# Tuning an antibody against a sugar metabolism regulator

The target is a sugar metabolism transcriptional regulator from Gammaproteobacteria.

Target sequence: MSILMELRNYLAERKRASLKDLATHFDTTDDAMRGMLEKWEQKGKVSRCAQPDCGGCTIGCAAGPGEIYEWVER

Starting antibody Fv, with heavy (HC) and light (LC) chains each numbered sequentially: VH: QVQLVQSGAEVKKPGSSVKVSCKVSGGIDSDFIANWVRQAPGQGLEWMGRILSVLGVTNYAQKFQGRVTITADESTSTAYMELSSLRSEDTAVYYCARRDFSLDREIWGQGTMVTVSS VL: DIQMTQSPSSLSASVGDRVTITCQASQDVGNELNWYQHKPGKAPNLLISDANKLQTGVPSRFSGSGSGTHFTFTISSLQPEDIATYYCQHRDNGKSLTFGQGTKLEIK

Predicted structure:
Amino acid sequence: MSILMELRNYLAERKRASLKDLATHFDTTDDAMRGMLEKWEQKGKVSRCAQPDCGGCTIGCAAGPGEIYEWVER
Amino acid sequence: QVQLVQSGAEVKKPGSSVKVSCKVSGGIDSDFIANWVRQAPGQGLEWMGRILSVLGVTNYAQKFQGRVTITADESTSTAYMELSSLRSEDTAVYYCARRDFSLDREIWGQGTMVTVSS
Amino acid sequence: DIQMTQSPSSLSASVGDRVTITCQASQDVGNELNWYQHKPGKAPNLLISDANKLQTGVPSRFSGSGSGTHFTFTISSLQPEDIATYYCQHRDNGKSLTFGQGTKLEIK
Repeated sequence: MSILMELRNYLAERKRASLKDLATHFDTTDDAMRGMLEKWEQKGKVSRCAQPDCGGCTIGCAAGPGEIYEWVER
Repeated sequence: QVQLVQSGAEVKKPGSSVKVSCKVSGGIDSDFIANWVRQAPGQGLEWMGRILSVLGVTNYAQKFQGRVTITADESTSTAYMELSSLRSEDTAVYYCARRDFSLDREIWGQGTMVTVSS
Repeated sequence: DIQMTQSPSSLSASVGDRVTITCQASQDVGNELNWYQHKPGKAPNLLISDANKLQTGVPSRFSGSGSGTHFTFTISSLQPEDIATYYCQHRDNGKSLTFGQGTKLEIK
């Protein structure tokens, strides 16, 4: 299975993950992970939460590694 | 079953270059992460670099920076490693590897023996 | 820049013995430490990821533990097919990979 499809499936299962956790899981840099996630954002499958209080992630964002990505249910 | 198939053994002269290929067999993956690792006789495993094919992003071990070039052809699901300015100490078995994140395992090629001798 | 130092460099043990190999990282790597088996004439094989996660299809006699800078790999009961060189490895999120120097395991 392609790396992009594995990324999509991972987020579809977990519903949300931090950029740091995604980069660690897929063994790549934050910048490269953003590039791959952008492909799924452009398709409307994933949305980015860059703010500390983007939906229920306020505590996690304040203590965590930064950006949160969420699976988009249709 | 997905396998990584590498190009055959090569004998090279000092100062020349070698390009080793690594192709997916039994799969349809167009994008991938490929790592290249070598082992010289009597030595341990040594990472050379990697490519993220979908973005064309490479990272090289400092030891090989300037001599190694890793590329990918997504249309054939093939990664390439080219090592230039070969020396006798570059005699080694060269491996490619990819990780299957859904099965949480790695897939390795069979290895390619490169011998550098005059 | 992270270096991985294994101990011992080689060892001999009998079938059925408990075998322990250690790996020390030059910096804190959290749990991002993997263990590989490399048999002559074969490609390297990932046995344990993230310090203690046994890979699919790997026998349960293999285990790992530790965090930070000190890690342990154990074979609970050595089998003849376990003759190999074992490596610890750290991945720095796509920037680099570092293998330890290896531990050669022989059967007495």

Every structure and binding effect here, however plausible, is computed rather than measured.

## 1. LC p.Gly94Ser

LC Gly94, in CDR-L3, hydrogen-bonds through its backbone to Asp27 in a target loop. What is the expected effect of serine here?

Result: Binding is expected to fall sharply. No reliable bound structure emerges, so the cause is uncertain, but this close backbone approach may need glycine's small size or flexibility.

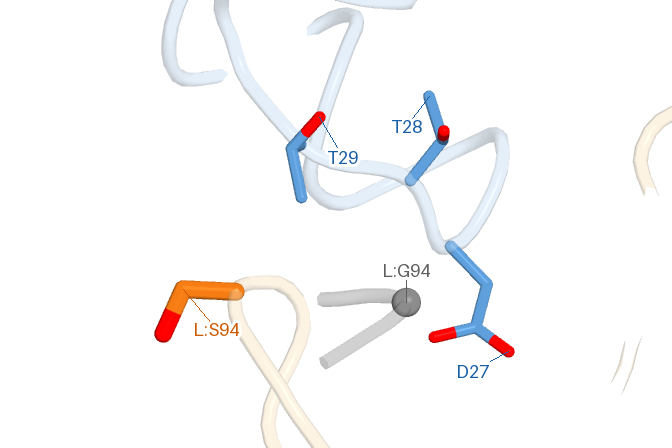
LC p.Gly94Ser is overlaid on the starting pose near target Asp27, Thr28 and Thr29, with the old side chain gray, the new one orange and target residues blue. Throughout, dashed lines are the polar contacts of just the one model drawn; the discussion ignores those that don't recur across predictions.

## 2. HC p.Ile33Tyr

HC Ile33, in CDR-H1, rests against Ile3 in the target's first helix. Does tyrosine hold the target more firmly?

Result: No, far less firmly, the prediction says. HC Tyr33 still meets Ile3 and adds a hydrogen bond to target Asp27. Other bonds form at target Met1 and Glu6, but LC Asn93 loses its bonds to target Thr24 and Thr29. The larger ring may shift the whole fit.

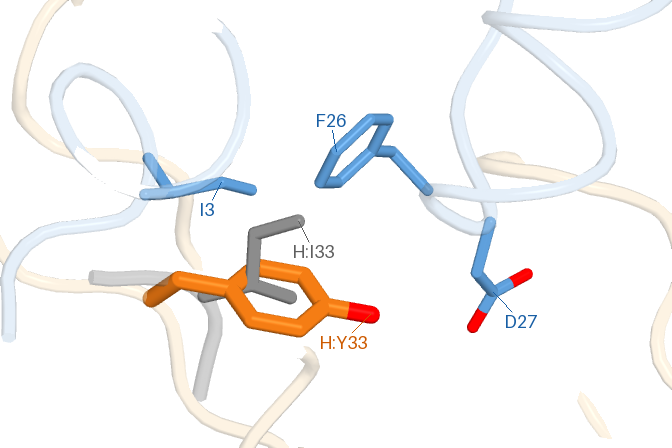
HC p.Ile33Tyr is shown with target Ile3, Phe26 and Asp27.

## 3. HC p.Phe32Arg/HC p.Arg50Gly/LC p.Arg91Met

HC Phe32 (CDR-H1) grazes target Ile3. HC Arg50 (CDR-H2) bonds to the backbone of target Asp27, and LC Arg91 (CDR-L3) forms a salt bridge with its side chain. Is this trio a help or a hindrance?

Result: A major predicted hindrance, with no dependable model of the complex. Removing the arginines around an acidic residue is a plausible cause, though no single substitution can be blamed.

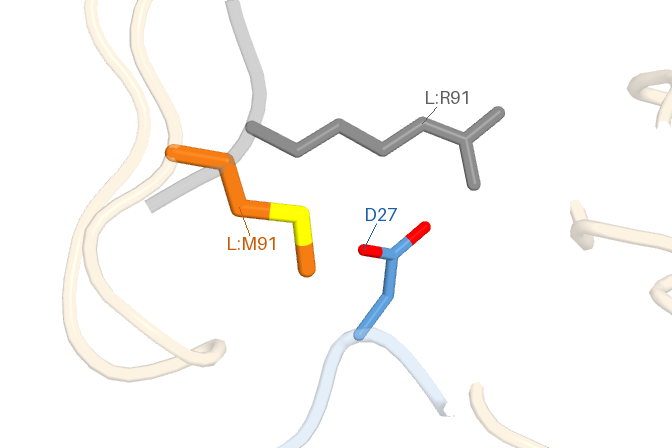
LC p.Arg91Met is shown with target Asp27.

## 4. LC p.Leu97Arg

LC Leu97, in CDR-L3, makes no lasting contact with the target. How should arginine affect binding?

Result: It is expected to enhance binding, and this mutant becomes the current lead. LC Arg97 forms a salt bridge with target Asp27, probably because it brings both reach and a complementary charge. HC Arg50 switches to target Thr28, while LC Arg91 gains a bond to the target's Thr24 backbone and the HC Ser102 backbone gains one to target Glu6.

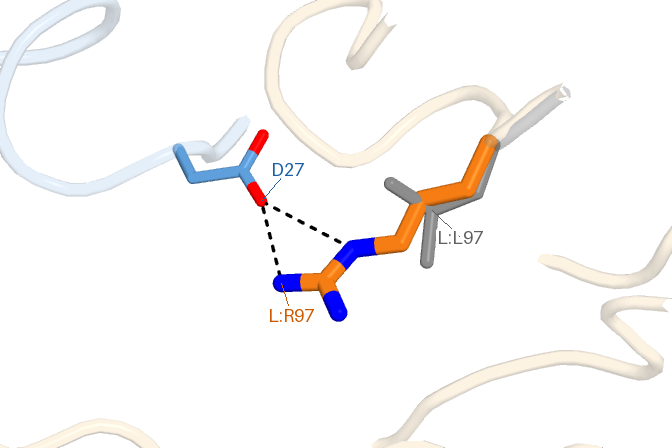
LC p.Leu97Arg is shown with target Asp27.

## 5. HC p.Asp100Ile

HC Asp100, in CDR-H3, lies close to Glu6, another negative charge, on the target's first helix. Does isoleucine give a firmer hold than the current lead has?

Result: Yes, a firmer hold is predicted, and the substitution is carried forward. HC Ile100 only brushes Glu6, so relief of charge repulsion is a likelier explanation than packing. HC Ser102 also gains a side-chain hydrogen bond to Glu6.

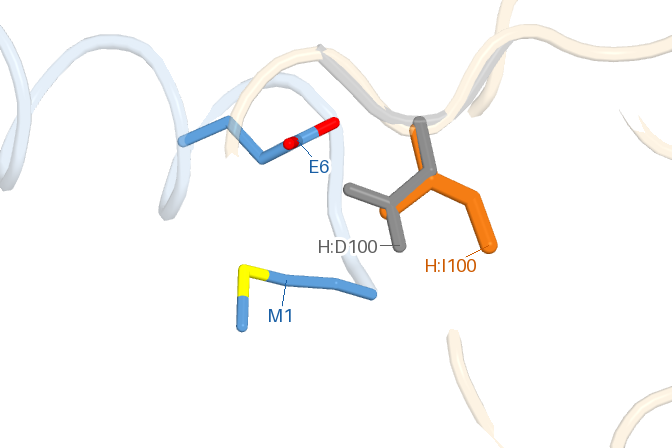
HC p.Asp100Ile is shown with target Met1 and Glu6.

## 6. HC p.Phe101Tyr/HC p.Asp104Leu/LC p.Glu32Leu

In CDR-H3, HC Phe101 nestles against target Ile3, Glu6, His25, Phe26 and Asp27, while HC Asp104 has no stable contact. LC Glu32 (CDR-L1) skims target Thr24. What is the verdict on changing all three?

Result: A predicted help, and all three enter the current lead. HC Tyr101 keeps most of the packing and adds a hydrogen bond to the target's Phe26 backbone. LC Leu32 settles against Thr24, while HC Leu104 remains out of contact. The new contacts or the removal of acidic side chains could contribute, but the credit cannot be divided.

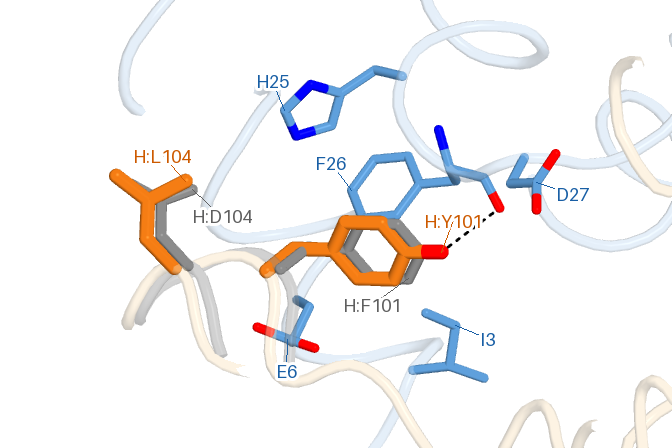
HC p.Phe101Tyr and HC p.Asp104Leu are shown with target Ile3, Glu6, His25, Phe26 and Asp27.

## 7. LC p.Arg91Tyr

LC Arg91 now pairs with target Asp27 and bonds to the target's Thr24 backbone. What should we expect from tyrosine?

Result: Binding is expected to diminish. LC Tyr91 still leans on Asp27, but the salt bridge and the Thr24 bond disappear. Packing alone apparently cannot replace arginine's charge and hydrogen bonding.

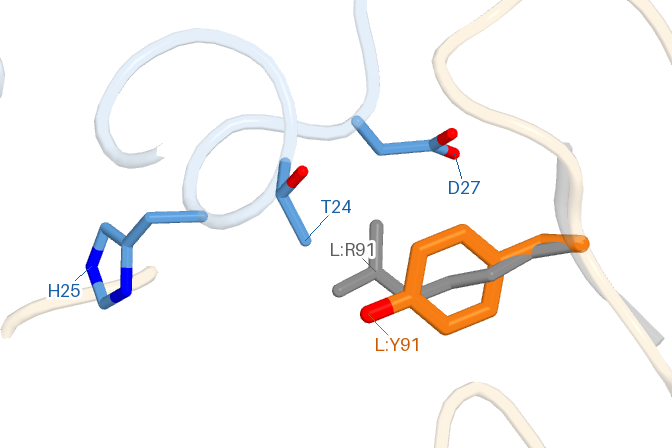
LC p.Arg91Tyr is shown with target Thr24, His25 and Asp27.

## 8. HC p.Leu52Asn/HC p.Tyr101Trp/LC p.Asp92Glu

HC Leu52 (CDR-H2) touches Met36 in a target helix, HC Tyr101 covers the patch around target Phe26, and LC Asp92 (CDR-L3) grazes target Asp27. Does this combination tighten the hold?

Result: No, the modelled hold is about as firm, and the current lead stays. HC Trp101 covers the same patch, bonding to the target's His25 backbone instead of Phe26. HC Asn52 and LC Glu92 make only glancing contact. HC Arg50 trades target Thr28 for a salt bridge with Asp27, so gains and losses may cancel.

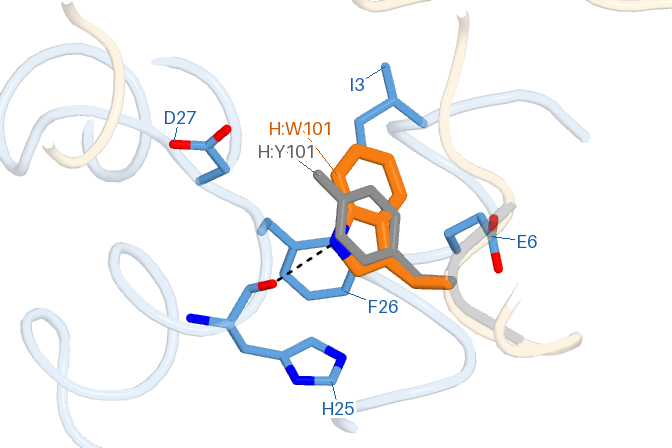
HC p.Tyr101Trp is shown with target Ile3, Glu6, His25, Phe26 and Asp27.

## 9. HC p.Leu52Phe

HC Leu52 sits against the hydrophobic side chain of target Met36. Does phenylalanine help or hinder?

Result: It hinders predicted binding. HC Phe52 reaches target Ile3 and Ala32 as well as Met36, but HC Val54 loses Met36 and HC Asp31 loses a backbone bond to Ile3. The ring seems to crowd out its neighbours' contacts.

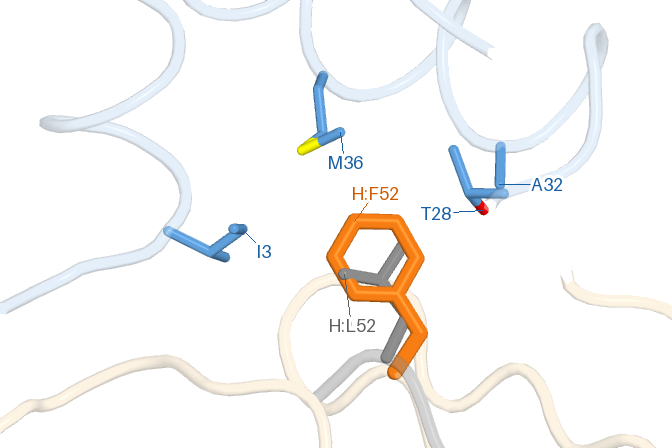
HC p.Leu52Phe is shown with target Ile3, Thr28, Ala32 and Met36.

## 10. HC p.Ser30Asp

HC Ser30, in CDR-H1, has no persistent target contact. What is an added negative charge expected to do?

Result: Essentially no effect is expected, and the substitution is not kept. HC Asp30 also stays clear of the target, which probably explains the tolerance. Neighbouring HC Asp29 gains a bond to the target's Ser2 backbone without evident benefit.

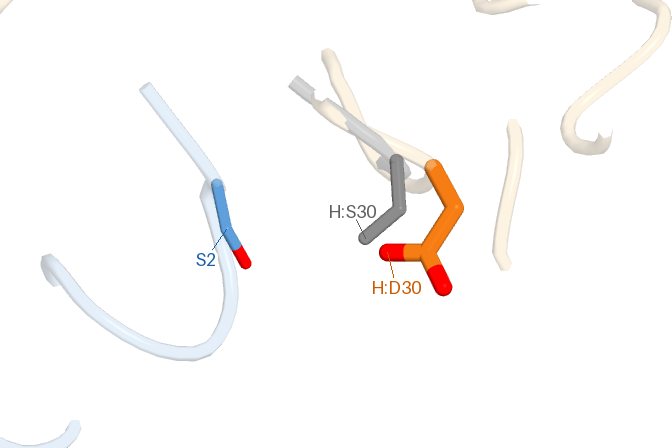
HC p.Ser30Asp is shown with target Ser2.

## 11. HC p.Ser102Phe

HC Ser102, in CDR-H3, bonds to target Glu6 through both backbone and side chain. Is the target held more firmly with phenylalanine?

Result: No, about as firmly in the prediction, so serine stays. HC Phe102 keeps the backbone bond and lies against target Met1 and Glu6. That packing may offset the lost side-chain bond.

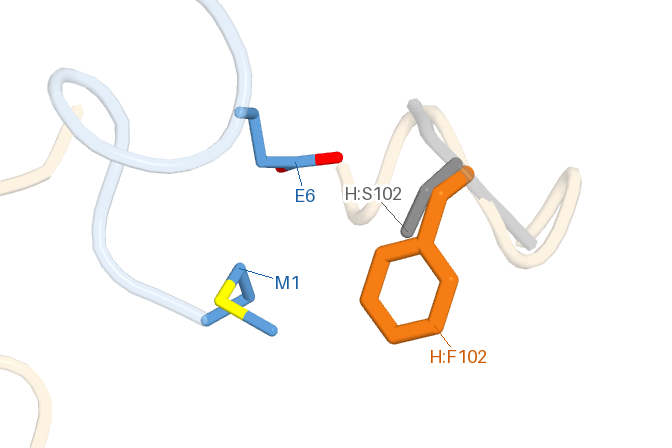
HC p.Ser102Phe is shown with target Met1 and Glu6.

## 12. HC p.Asp29Phe

HC Asp29, in CDR-H1, contacts Met1 at the target's N-terminus and bonds to its backbone. Is phenylalanine a help or a hindrance?

Result: Neither, as modelled, and the current lead stands. HC Phe29 keeps the packing but loses the hydrogen bond. A bond to a possibly mobile chain end may be worth little.

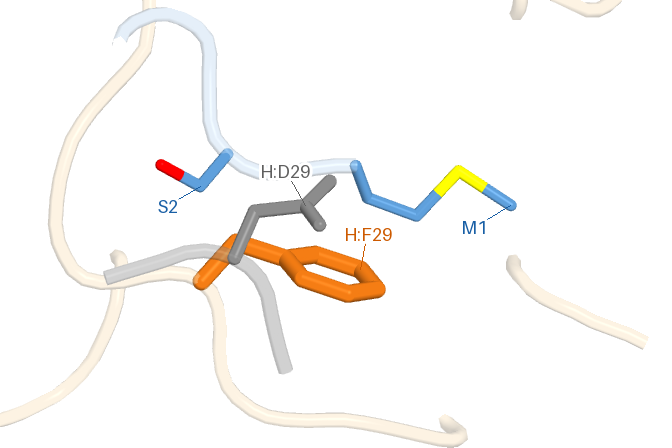
HC p.Asp29Phe is shown with target Met1 and Ser2.

## 13. HC p.Val54Thr

HC Val54, in CDR-H2, fits against the target's helical Leu4, Met36 and Lys39. How is threonine expected to change binding?

Result: Little change is expected, and valine is retained. HC Thr54 touches the same residues. The two side chains share a branched shape, which seems to matter more here than polarity.

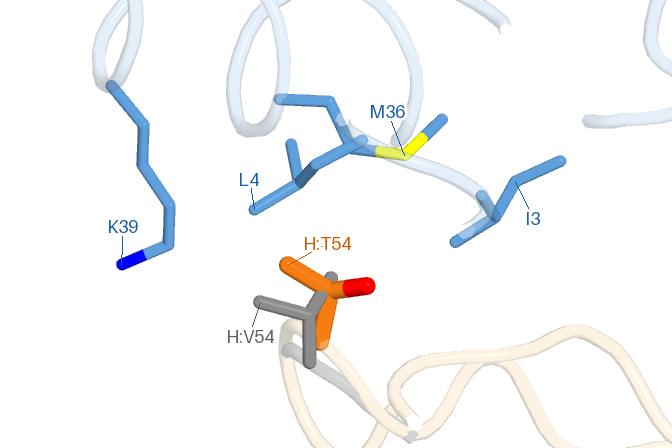
HC p.Val54Thr is shown with target Ile3, Leu4, Met36 and Lys39.

## 14. HC p.Ile100Asn

HC Ile100 makes only light contact with target Glu6. Does asparagine strengthen the grip?

Result: No, the predicted grip is much the same, so isoleucine remains. HC Asn100 just brushes target Met1 and Glu6. Asparagine resembles the original aspartate without its charge, supporting the idea that mutant 5 gains by removing repulsion.

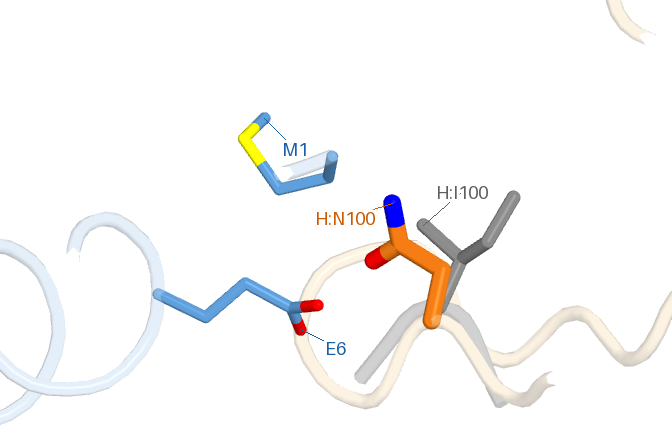
HC p.Ile100Asn is shown with target Met1 and Glu6.

## 15. LC p.Gly94Ser

LC Gly94 still bonds through its backbone to target Asp27, now with LC Arg97 nearby. Does serine help or hinder in the current lead?

Result: It is a predicted hindrance. LC Ser94 contacts target Thr28 and keeps a bond to Asp27, but the backbone-to-backbone bond is lost. So are the bonds from LC Asn93 to Asp27 and HC Arg50 to Thr28. Even a small side chain appears to disturb this close fit.

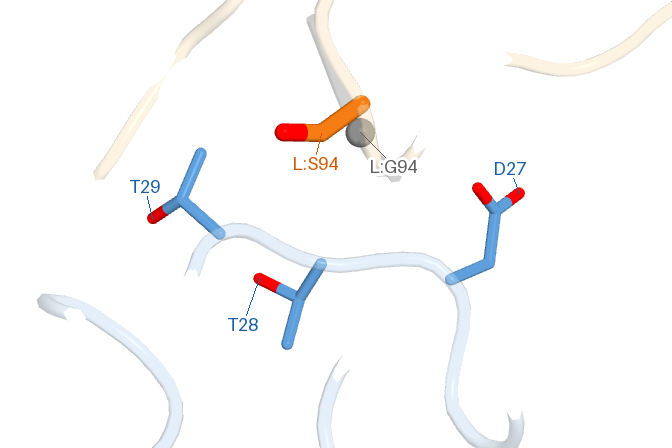
LC p.Gly94Ser is shown with target Asp27, Thr28 and Thr29.

## 16. LC p.Gly30Ser

LC Gly30, in CDR-L1, has no regular contact with the target. What effect should serine have?

Result: No appreciable effect is expected, and glycine stays. LC Ser30 makes no lasting contact either, so this position probably has room to spare.

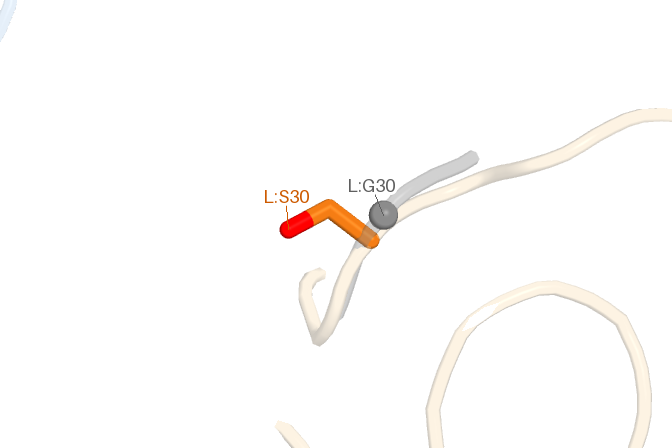
LC p.Gly30Ser is shown, with no target residue near enough to draw.

## 17. HC p.Asp31Asn

HC Asp31, in CDR-H1, hydrogen-bonds to target Ser2 and to the backbone of target Ile3 and Leu4. Does asparagine bind more firmly?

Result: No, about as firmly by prediction, and the current lead is unchanged. HC Asn31 preserves these bonds. The start of the target helix seems to need a hydrogen-bond acceptor more than a full negative charge.

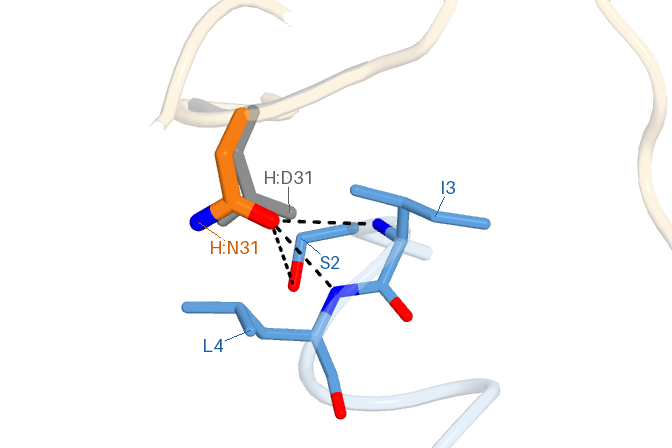
HC p.Asp31Asn is shown with target Ser2, Ile3 and Leu4.

## 18. HC p.Tyr101Ile

HC Tyr101 lies against target Ile3, Glu6, His25 and Phe26, and bonds to Glu6 and the Phe26 backbone. What is the verdict on isoleucine?

Result: Neither help nor hindrance is predicted, so tyrosine is kept. HC Ile101 retains its backbone bond to Glu6 and its packing with His25 and Phe26, but gives up the rest. The contacts do not fully explain this tolerance, though the ring appears dispensable.

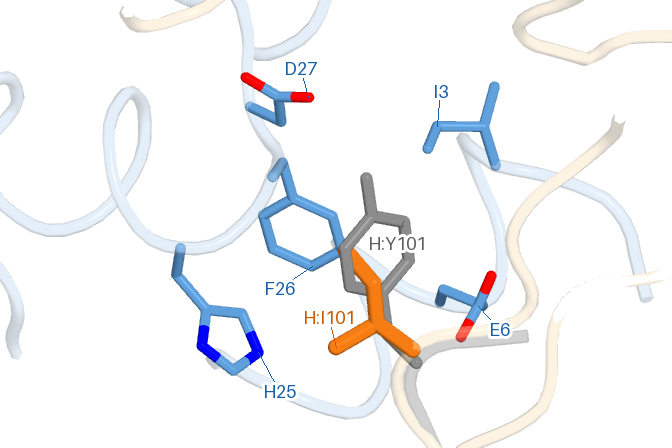
HC p.Tyr101Ile is shown with target Ile3, Glu6, His25, Phe26 and Asp27.

## The final design

Mutant 6 is the best overall, carrying HC p.Asp100Ile/HC p.Phe101Tyr/HC p.Asp104Leu/LC p.Glu32Leu/LC p.Leu97Arg. It is predicted to bind far better than the starting antibody, with a confidently modelled interface.

Final sequence: VH: QVQLVQSGAEVKKPGSSVKVSCKVSGGIDSDFIANWVRQAPGQGLEWMGRILSVLGVTNYAQKFQGRVTITADESTSTAYMELSSLRSEDTAVYYCARRIYSLLREIWGQGTMVTVSS VL: DIQMTQSPSSLSASVGDRVTITCQASQDVGNLLNWYQHKPGKAPNLLISDANKLQTGVPSRFSGSGSGTHFTFTISSLQPEDIATYYCQHRDNGKSRTFGQGTKLEIK

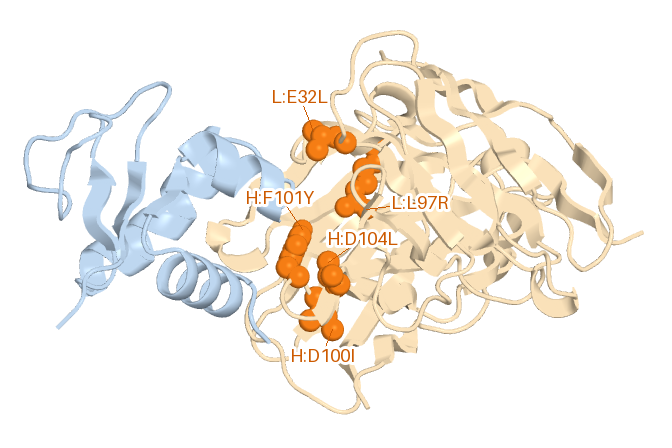
The final complex is shown with the target pale blue, the binder pale orange and side chains that differ from the start as orange spheres.

## What this target wants

Around target Asp27, the predictions favor positive charge and a close backbone fit: arginine at LC 91 and LC 97, and glycine at LC 94. LC Asn93 and HC Arg50 add hydrogen bonds to the surrounding threonines.

Beside target Glu6, they favor an uncharged HC 100, either isoleucine or asparagine, and backbone bonds from HC 101 and HC 102. A hydrophobic HC 101 covers target His25 and Phe26 and need not be aromatic. At the start of the target's first helix, aspartate or asparagine at HC 31 supplies the hydrogen bonds.

Against target Ile3, Leu4 and Met36, they favor modest side chains: isoleucine at HC 33, leucine at HC 52, and valine or threonine at HC 54. The changes to avoid, by these predictions, are bulky rings at HC 33 or HC 52, an acid at HC 100, serine at LC 94 and loss of the arginine at LC 91.